User: The target is a polysaccharide deacetylase family protein from Clostridia.

Target sequence: MLGQETGSHVQLLSCKSNIQYKQWNAEGLKELYKGHEIAVHTLTHQDLTKLDKDTVYNEVYLDKQNLERMFGCQITGMAYPYGTYNDEVVQILKKCKIQYARSVVSSGAFKLQKNLLIFKPTCHHADENIWELLEKFLKEKSEEKQLFYIWGHSYEFDVNNNWKRMEEILDRLIGHNNIFYGTNREVLLPC

Starting binder: MPRFPKLLVVEFIQPLPPGVDRPPVAVSPRPDRGVLPFLYRPRDGSDEPKVRRIPVRVSDAARRR

Advisor: Every structure and outcome here is a computational prediction about the interface, not a measurement.

User: In the first round, is the binder with Arg30→Phe + Arg33→Gln predicted to bind less or more avidly than the starting design, our reference?

Advisor: About equally avidly, so the reference stays. Phe30 gives up a salt bridge with target Glu186 but keeps its backbone hydrogen bond to His36 and rests against Gly35. Position 33 goes from marginal contact to nothing steady.

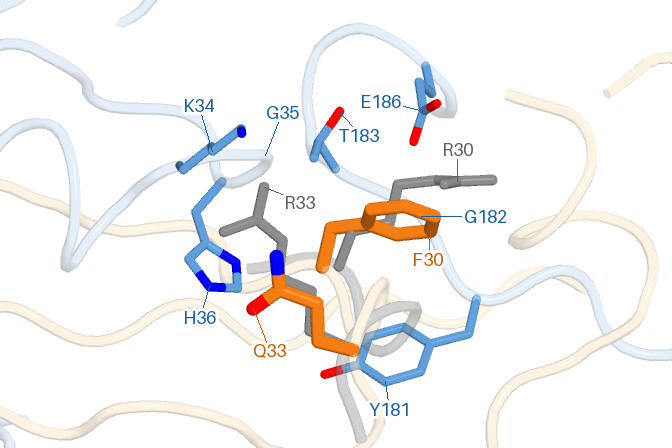
Arg30→Phe + Arg33→Gln near target Gly35, His36 and Glu186, with old side chains gray, new ones orange and target residues blue. These views use one predicted model apiece and draw its polar contacts as dashes; a bond that most other predictions lack is treated as absent in the text.

User: Does Val10→Trp + Arg52→Val retain less predicted affinity than the reference?

Advisor: No, about the same, and neither is kept. In the binder's first strand, Trp10 trades target Tyr181 for a greasy patch including Ile150, Met166 and Leu170, while Val52 still touches Trp163. Binder Ile54 loses target Met166, so the added bulk may only redistribute packing.

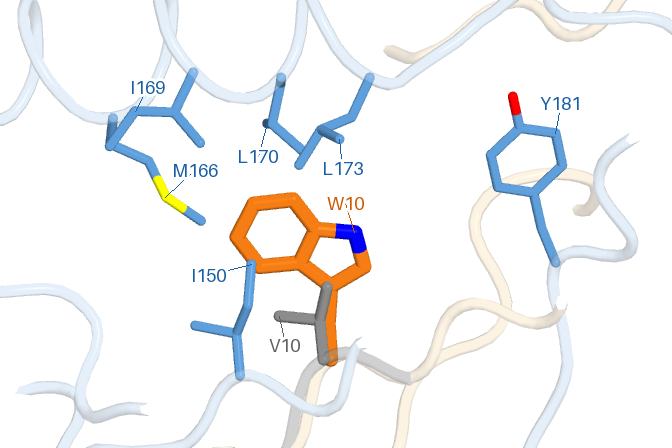
Val10→Trp beside target Ile150, Met166, Leu170 and Tyr181.

User: If the binder carried Val9→Pro + Pro23→Leu, would its modelled binding get stronger?

Advisor: Yes, it would, and this becomes the reference. Pro9 adds contact with target Asn184, although proline, lacking an amide hydrogen, loses valine's backbone pairing with Phe148 and Ile150. Loop residue Leu23 keeps only target Thr44 among its former neighbors. Elsewhere, binder Val20 reaches target Met70. With so much lost, the contacts don't readily explain the gain.

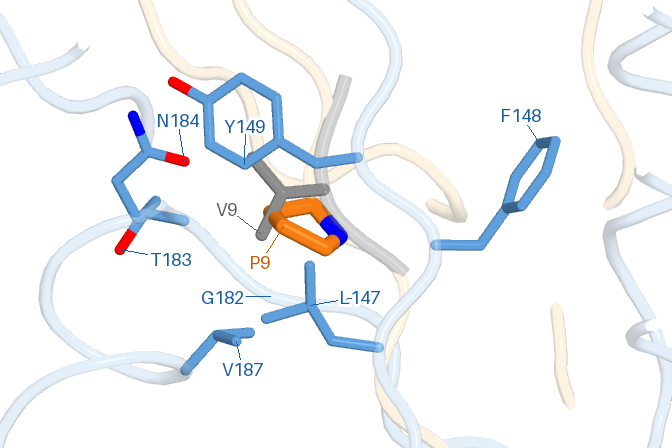
Val9→Pro beside target Leu147, Phe148, Tyr149 and Asn184.

User: What's Pro24→Trp + Pro31→Leu likely to do to binding?

Advisor: Likely nothing, so both are dropped. Trp24 extends its loop's contacts from target His41 and His45 to His9 and Tyr155. Leu31 gains target Leu170 and a backbone hydrogen bond with Tyr181. Lost contacts at binder Leu23, Asp32 and Val56 may offset these additions.

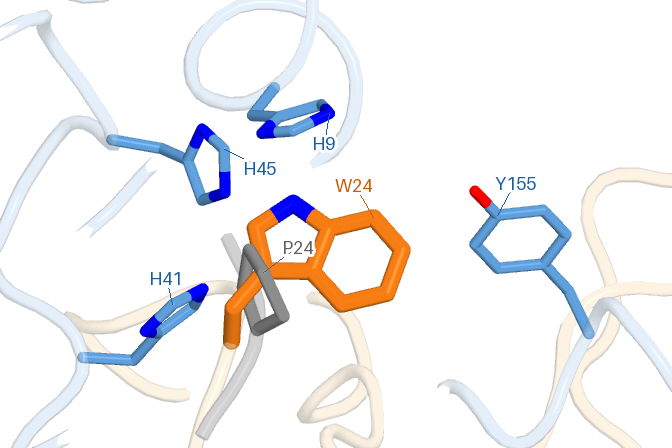
Pro24→Trp among target His9, His41, His45 and Tyr155.

User: Does Pro9→Val + Val20→Glu confer improved recognition of the target?

Advisor: No, predicted recognition is essentially unaffected, and the reference stands. Val9 restores backbone pairing with target Phe148 and Ile150, while charged Glu20 abandons the nonpolar contact with Met70. A gain and a loss may be cancelling.

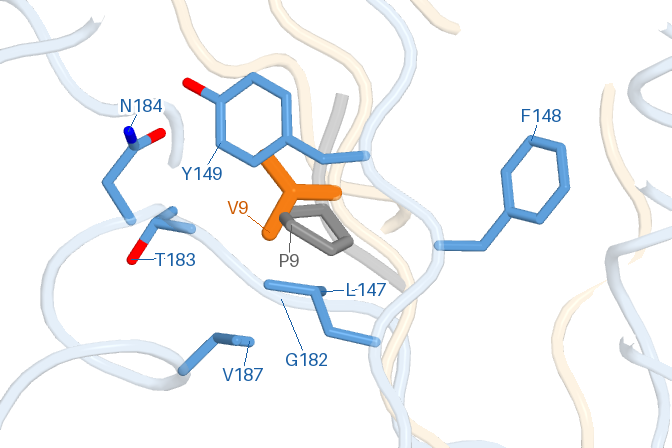
Pro9→Val beside target Phe148, Tyr149 and Val187.

User: Is Lys6→Met + Ser59→Glu expected to bind less or more avidly than the reference?

Advisor: Less avidly, so it is set aside. Lys6, in the first strand, donates hydrogen bonds to the backbone of target Phe137, Leu138 and Glu140. Methionine preserves the nonpolar contacts but cannot replace that charged tip, a plausible cause. Position 59 loses only a faint touch on target Tyr181.

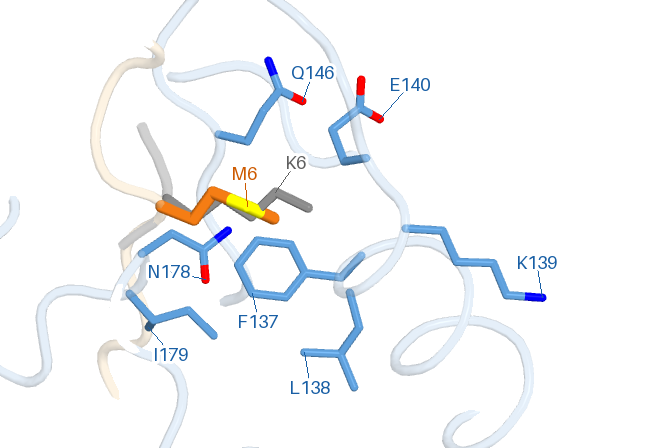
Lys6→Met near target Phe137, Leu138 and Glu140.

User: Does Ser28→Asn + Arg53→Ala retain less computed affinity?

Advisor: Yes, it retains less, and the reference holds. In the second strand, Asn28 gains a hydrogen bond to target Tyr100 but loses serine's bond to the Asn184 backbone. Position 53 is peripheral either way, though binder Arg57 lets go of target Asp171 and Ile174. Either mutation could be responsible.

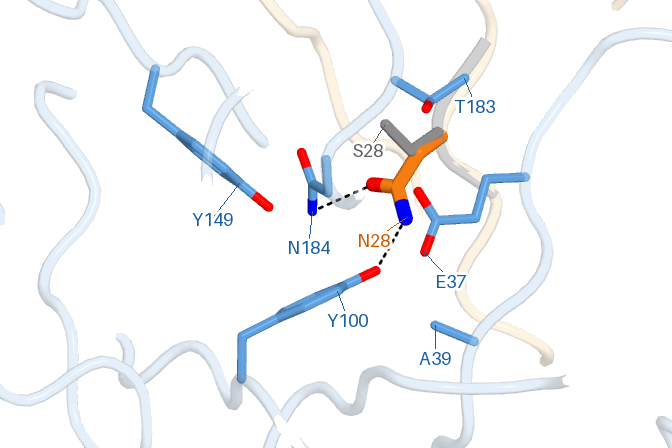
Ser28→Asn near target Glu37, Tyr100 and Asn184.

User: With Pro2→Arg + Pro9→Ala, would predicted binding get stronger?

Advisor: Yes, and this is the new reference. Ala9 recovers backbone pairing with target Phe148 and Ile150 while still touching Tyr149 and Val187, and neighboring binder Leu8 and Val10 gain contacts. Arg2 loses a backbone hydrogen bond to target Lys145. A better-seated strand is a reasonable inference, though neither mutation is tested alone.

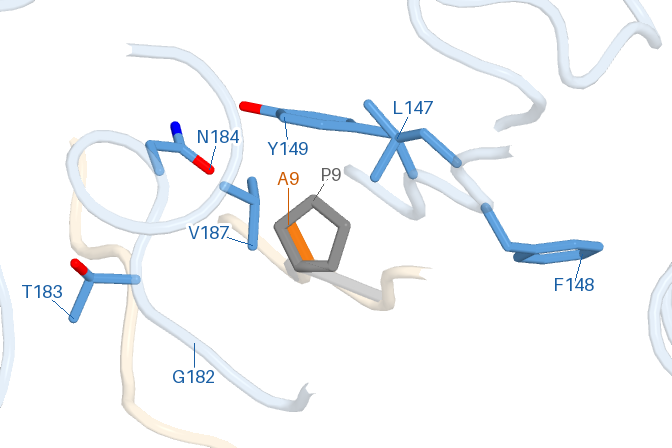
Pro9→Ala beside target Phe148, Tyr149 and Val187.

User: What's Ala9→Val + Gln14→Asp likely to do?

Advisor: Likely diminish binding, so Ala9 and Gln14 stay. Val9 keeps the strand pairing and adds target Leu147. Asp14 keeps its hydrogen bond to target Tyr33 and adds Ser154, but binder Ile13 loses its own bond to Ser154. Valine's bulk or aspartate's charge could be unsettling the strand.

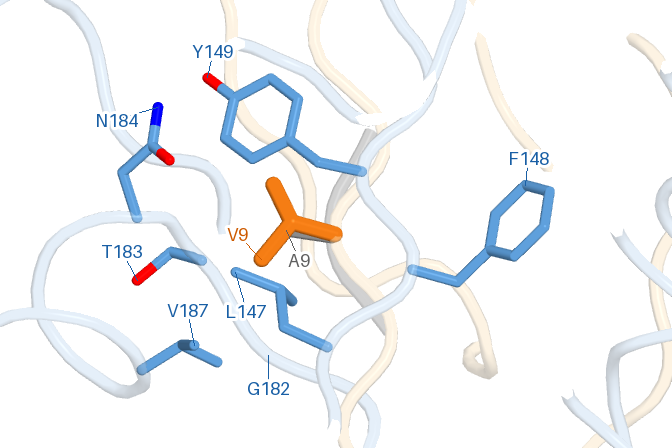
Ala9→Val beside target Leu147, Tyr149 and Val187.

User: Does Glu48→Asp + Pro55→Arg improve recognition?

Advisor: No, modelled recognition worsens, and both are discarded. Loop position 48 loses a glancing contact with target Lys16. In the fourth strand, Arg55 swaps proline's packing against target Glu167 for a backbone hydrogen bond. Nearby, binder Arg57 loses its salt bridge and hydrogen bond with target Asp171, which may matter more.

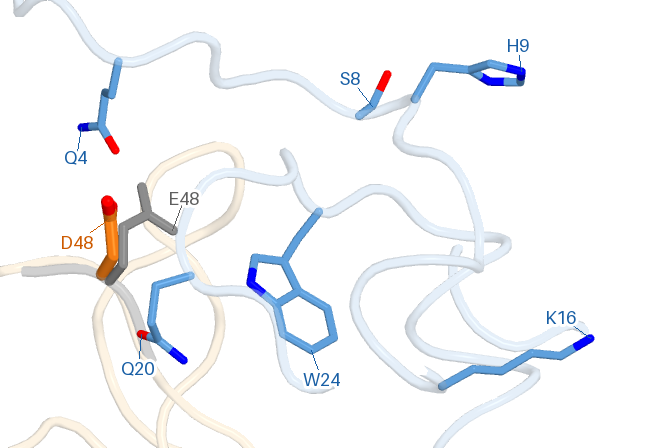
Glu48→Asp near target His9, Lys16 and Trp24.

User: Is Phe4→Tyr + Ile54→Ala predicted to bind less or more avidly?

Advisor: Far less avidly, leaving the reference in place. Tyr4 keeps phenylalanine's contacts with target Asn178, Ile179 and Phe180. Ile54, however, lies against a target helix at Trp163, Met166 and Glu167, and alanine only grazes Glu167. That lost hydrophobic cover is the likelier cause, and binder Arg57 also slips off target Ile174.

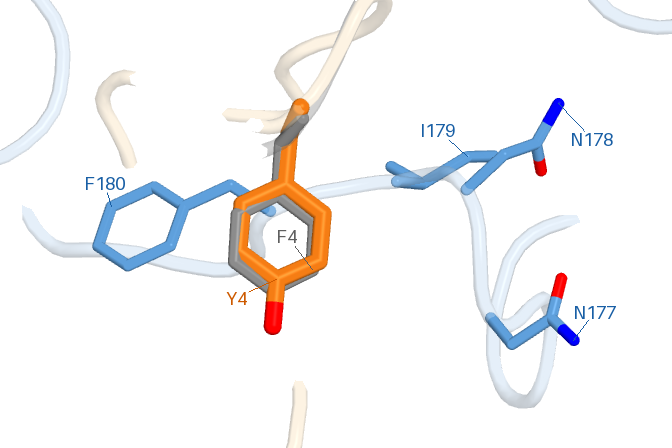
Phe4→Tyr beside target Asn178, Ile179 and Phe180.

User: Does Ala26→Ser + Asp32→Asn retain less predicted affinity?

Advisor: Yes, less, so neither carries forward. Ser26 preserves the second strand's pairing and packing with target Ala39, though a hydroxyl may suit that nonpolar neighbor poorly. Loop residue Asn32 loses aspartate's contact with target Tyr181. The contacts don't single out a cause.

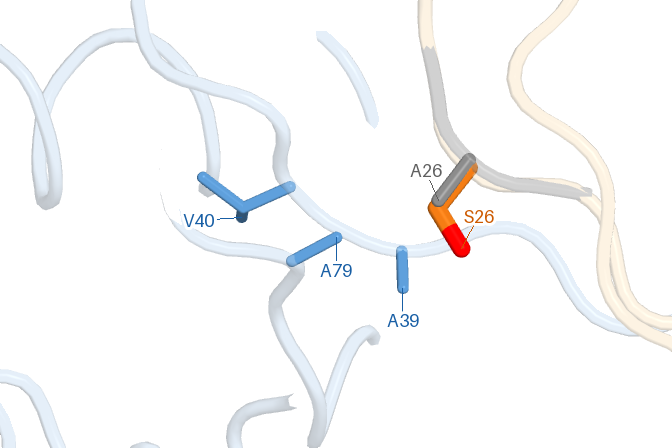
Ala26→Ser near target Ala39, Val40 and Ala79.

User: If the binder carried Arg2→Tyr + Leu16→Phe, would modelled binding strengthen?

Advisor: No, it would weaken instead, and the reference remains. Tyr2 gains target Lys145 and Phe180, and Phe16 adds Leu67 to its Met70 contact. Binder Val25 loses target Ile38, possibly through crowding, but the mostly richer contacts leave the decline unexplained.

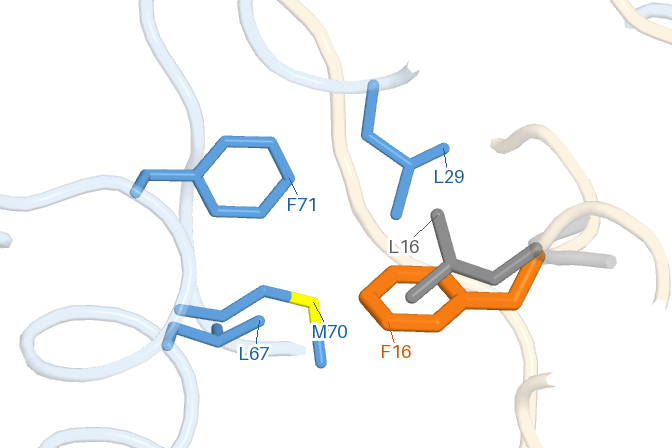
Leu16→Phe among target Leu29, Leu67, Met70 and Phe71.

User: What's Lys6→Gln + Arg30→Phe likely to do to binding?

Advisor: Likely diminish it, so both are dropped. Neutral Gln6 still hydrogen-bonds to target Phe137 and adds a bond to Asn178, but loses those to Glu140 and Gln146. Phe30 forfeits the salt bridge with target Glu186. Since an earlier pair tolerates Phe30, suspicion falls on losing the lysine.

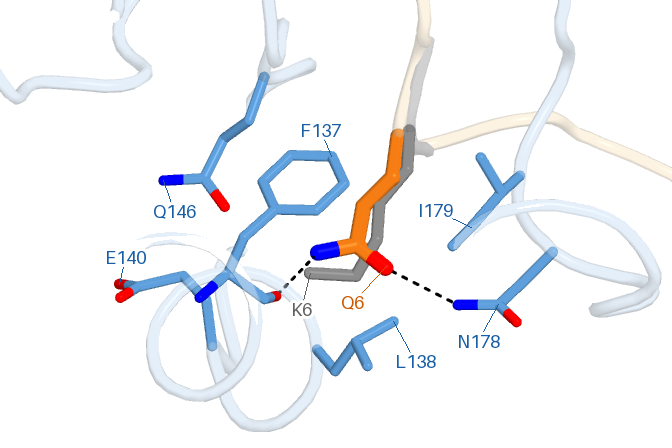
Lys6→Gln near target Phe137, Glu140, Gln146 and Asn178.

User: Does Lys6→Leu + Arg30→Met confer improved recognition?

Advisor: No, predicted recognition worsens greatly, and the reference is unchanged. Leu6 makes no side-chain hydrogen bonds and loses backbone pairing with target Asn178, which binder Phe4 and Pro5 also stop touching. Met30 cannot form the salt bridge with target Glu186. A branched, nonpolar residue at position 6 may loosen this end of the strand.

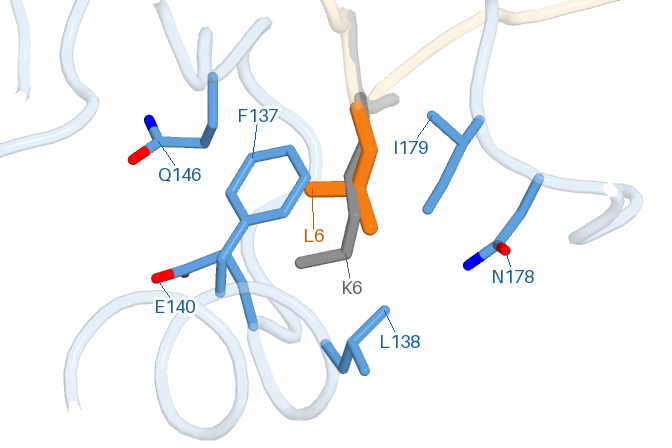
Lys6→Leu near target Phe137, Glu140 and Asn178.

User: Is Leu7→Val + Pro24→Glu expected to bind less or more avidly?

Advisor: About equally avidly, and it isn't adopted. Shorter Val7 trades target Leu112 for Lys145 but keeps the backbone pairing and contacts with Leu147, Phe180 and Val187, which apparently suffices. Position 24 only skims the target near His41, before and after.

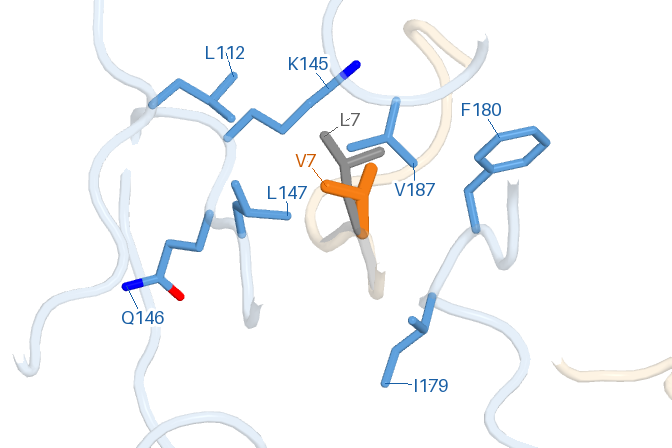
Leu7→Val among target Leu112, Leu147, Phe180 and Val187.

User: Does Leu23→Val + Tyr40→Phe retain less computed affinity?

Advisor: No, about the same, so the reference stays. Val23 touches target Leu43 and His45 as well as Thr44. In the third strand, Phe40 keeps tyrosine's contacts with target Ser154, Asp158 and Trp163, suggesting that the ring matters more than the hydroxyl.

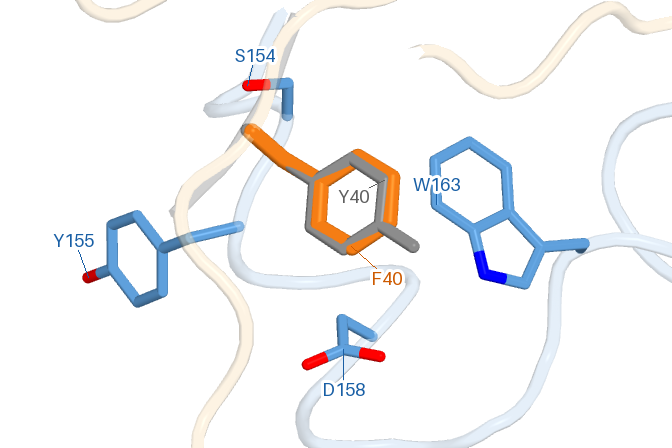
Tyr40→Phe beside target Ser154, Asp158 and Trp163.

User: With Lys50→Ala + Arg53→Gln, would predicted binding get stronger?

Advisor: No, it would weaken greatly, and both are rejected. In the fourth strand, position 50 has no lasting target contact and position 53 only brushes target Leu32, before and after. Binder Val25 and Arg57 lose some packing, but direct contacts don't explain so large a drop. Removing positive charge might affect the binder's fold or longer-range attraction.

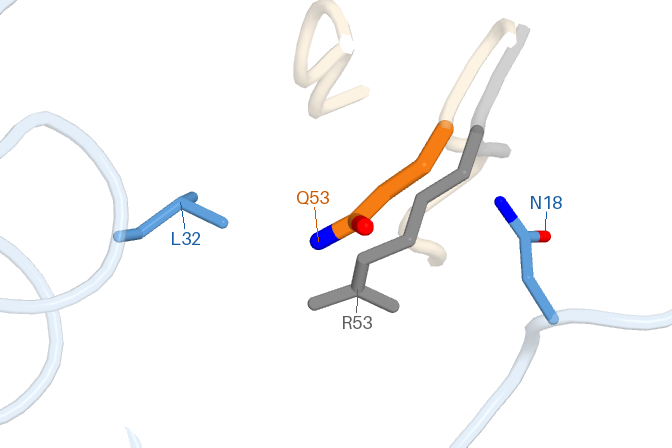
Arg53→Gln near target Asn18 and Leu32.

User: Which design is best overall?

Advisor: The one from round eight, carrying Pro2→Arg + Val9→Ala + Pro23→Leu relative to the start. Its predicted binding is far better than the starting design's, and its modelled interface is confident.

Final binder: MRRFPKLLAVEFIQPLPPGVDRLPVAVSPRPDRGVLPFLYRPRDGSDEPKVRRIPVRVSDAARRR

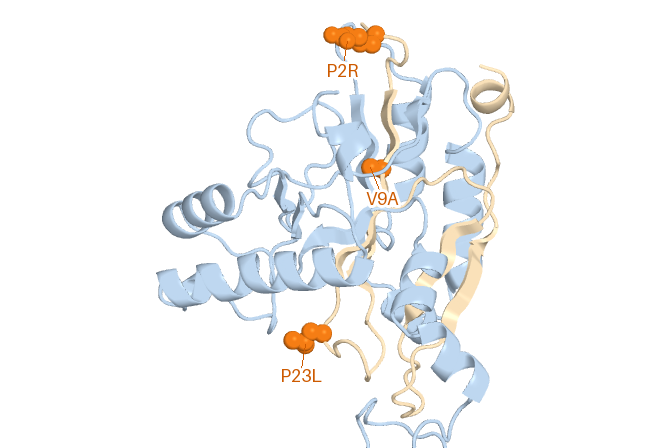
The final complex, with the target pale blue, the binder pale orange and side chains that differ from the start as orange spheres.

User: What does this target want from a binder?

Advisor: The predictions favor a first strand paired along target Gln146 to Ser154, with a second pairing at Glu37 and Ala39. In the first, they favor lysine at binder position 6 to donate hydrogen bonds, leucine or valine at 7, and small alanine at 9. Binder Glu11's salt bridge with target Arg102 and Phe12's aromatic packing persist in the best design, though neither is tested.

Along the target helix from Trp163 to Asp171, the predictions favor an aromatic ring at binder position 40, a substantial hydrophobic side chain at 54, and an undisturbed Arg57. They disfavor replacing Lys6, shrinking Ile54, or neutralizing Lys50 and Arg53 together, and adding aromatic bulk at 10, 16 or 24 brings no predicted benefit. Because all mutations come in pairs, these single-position preferences remain inferences.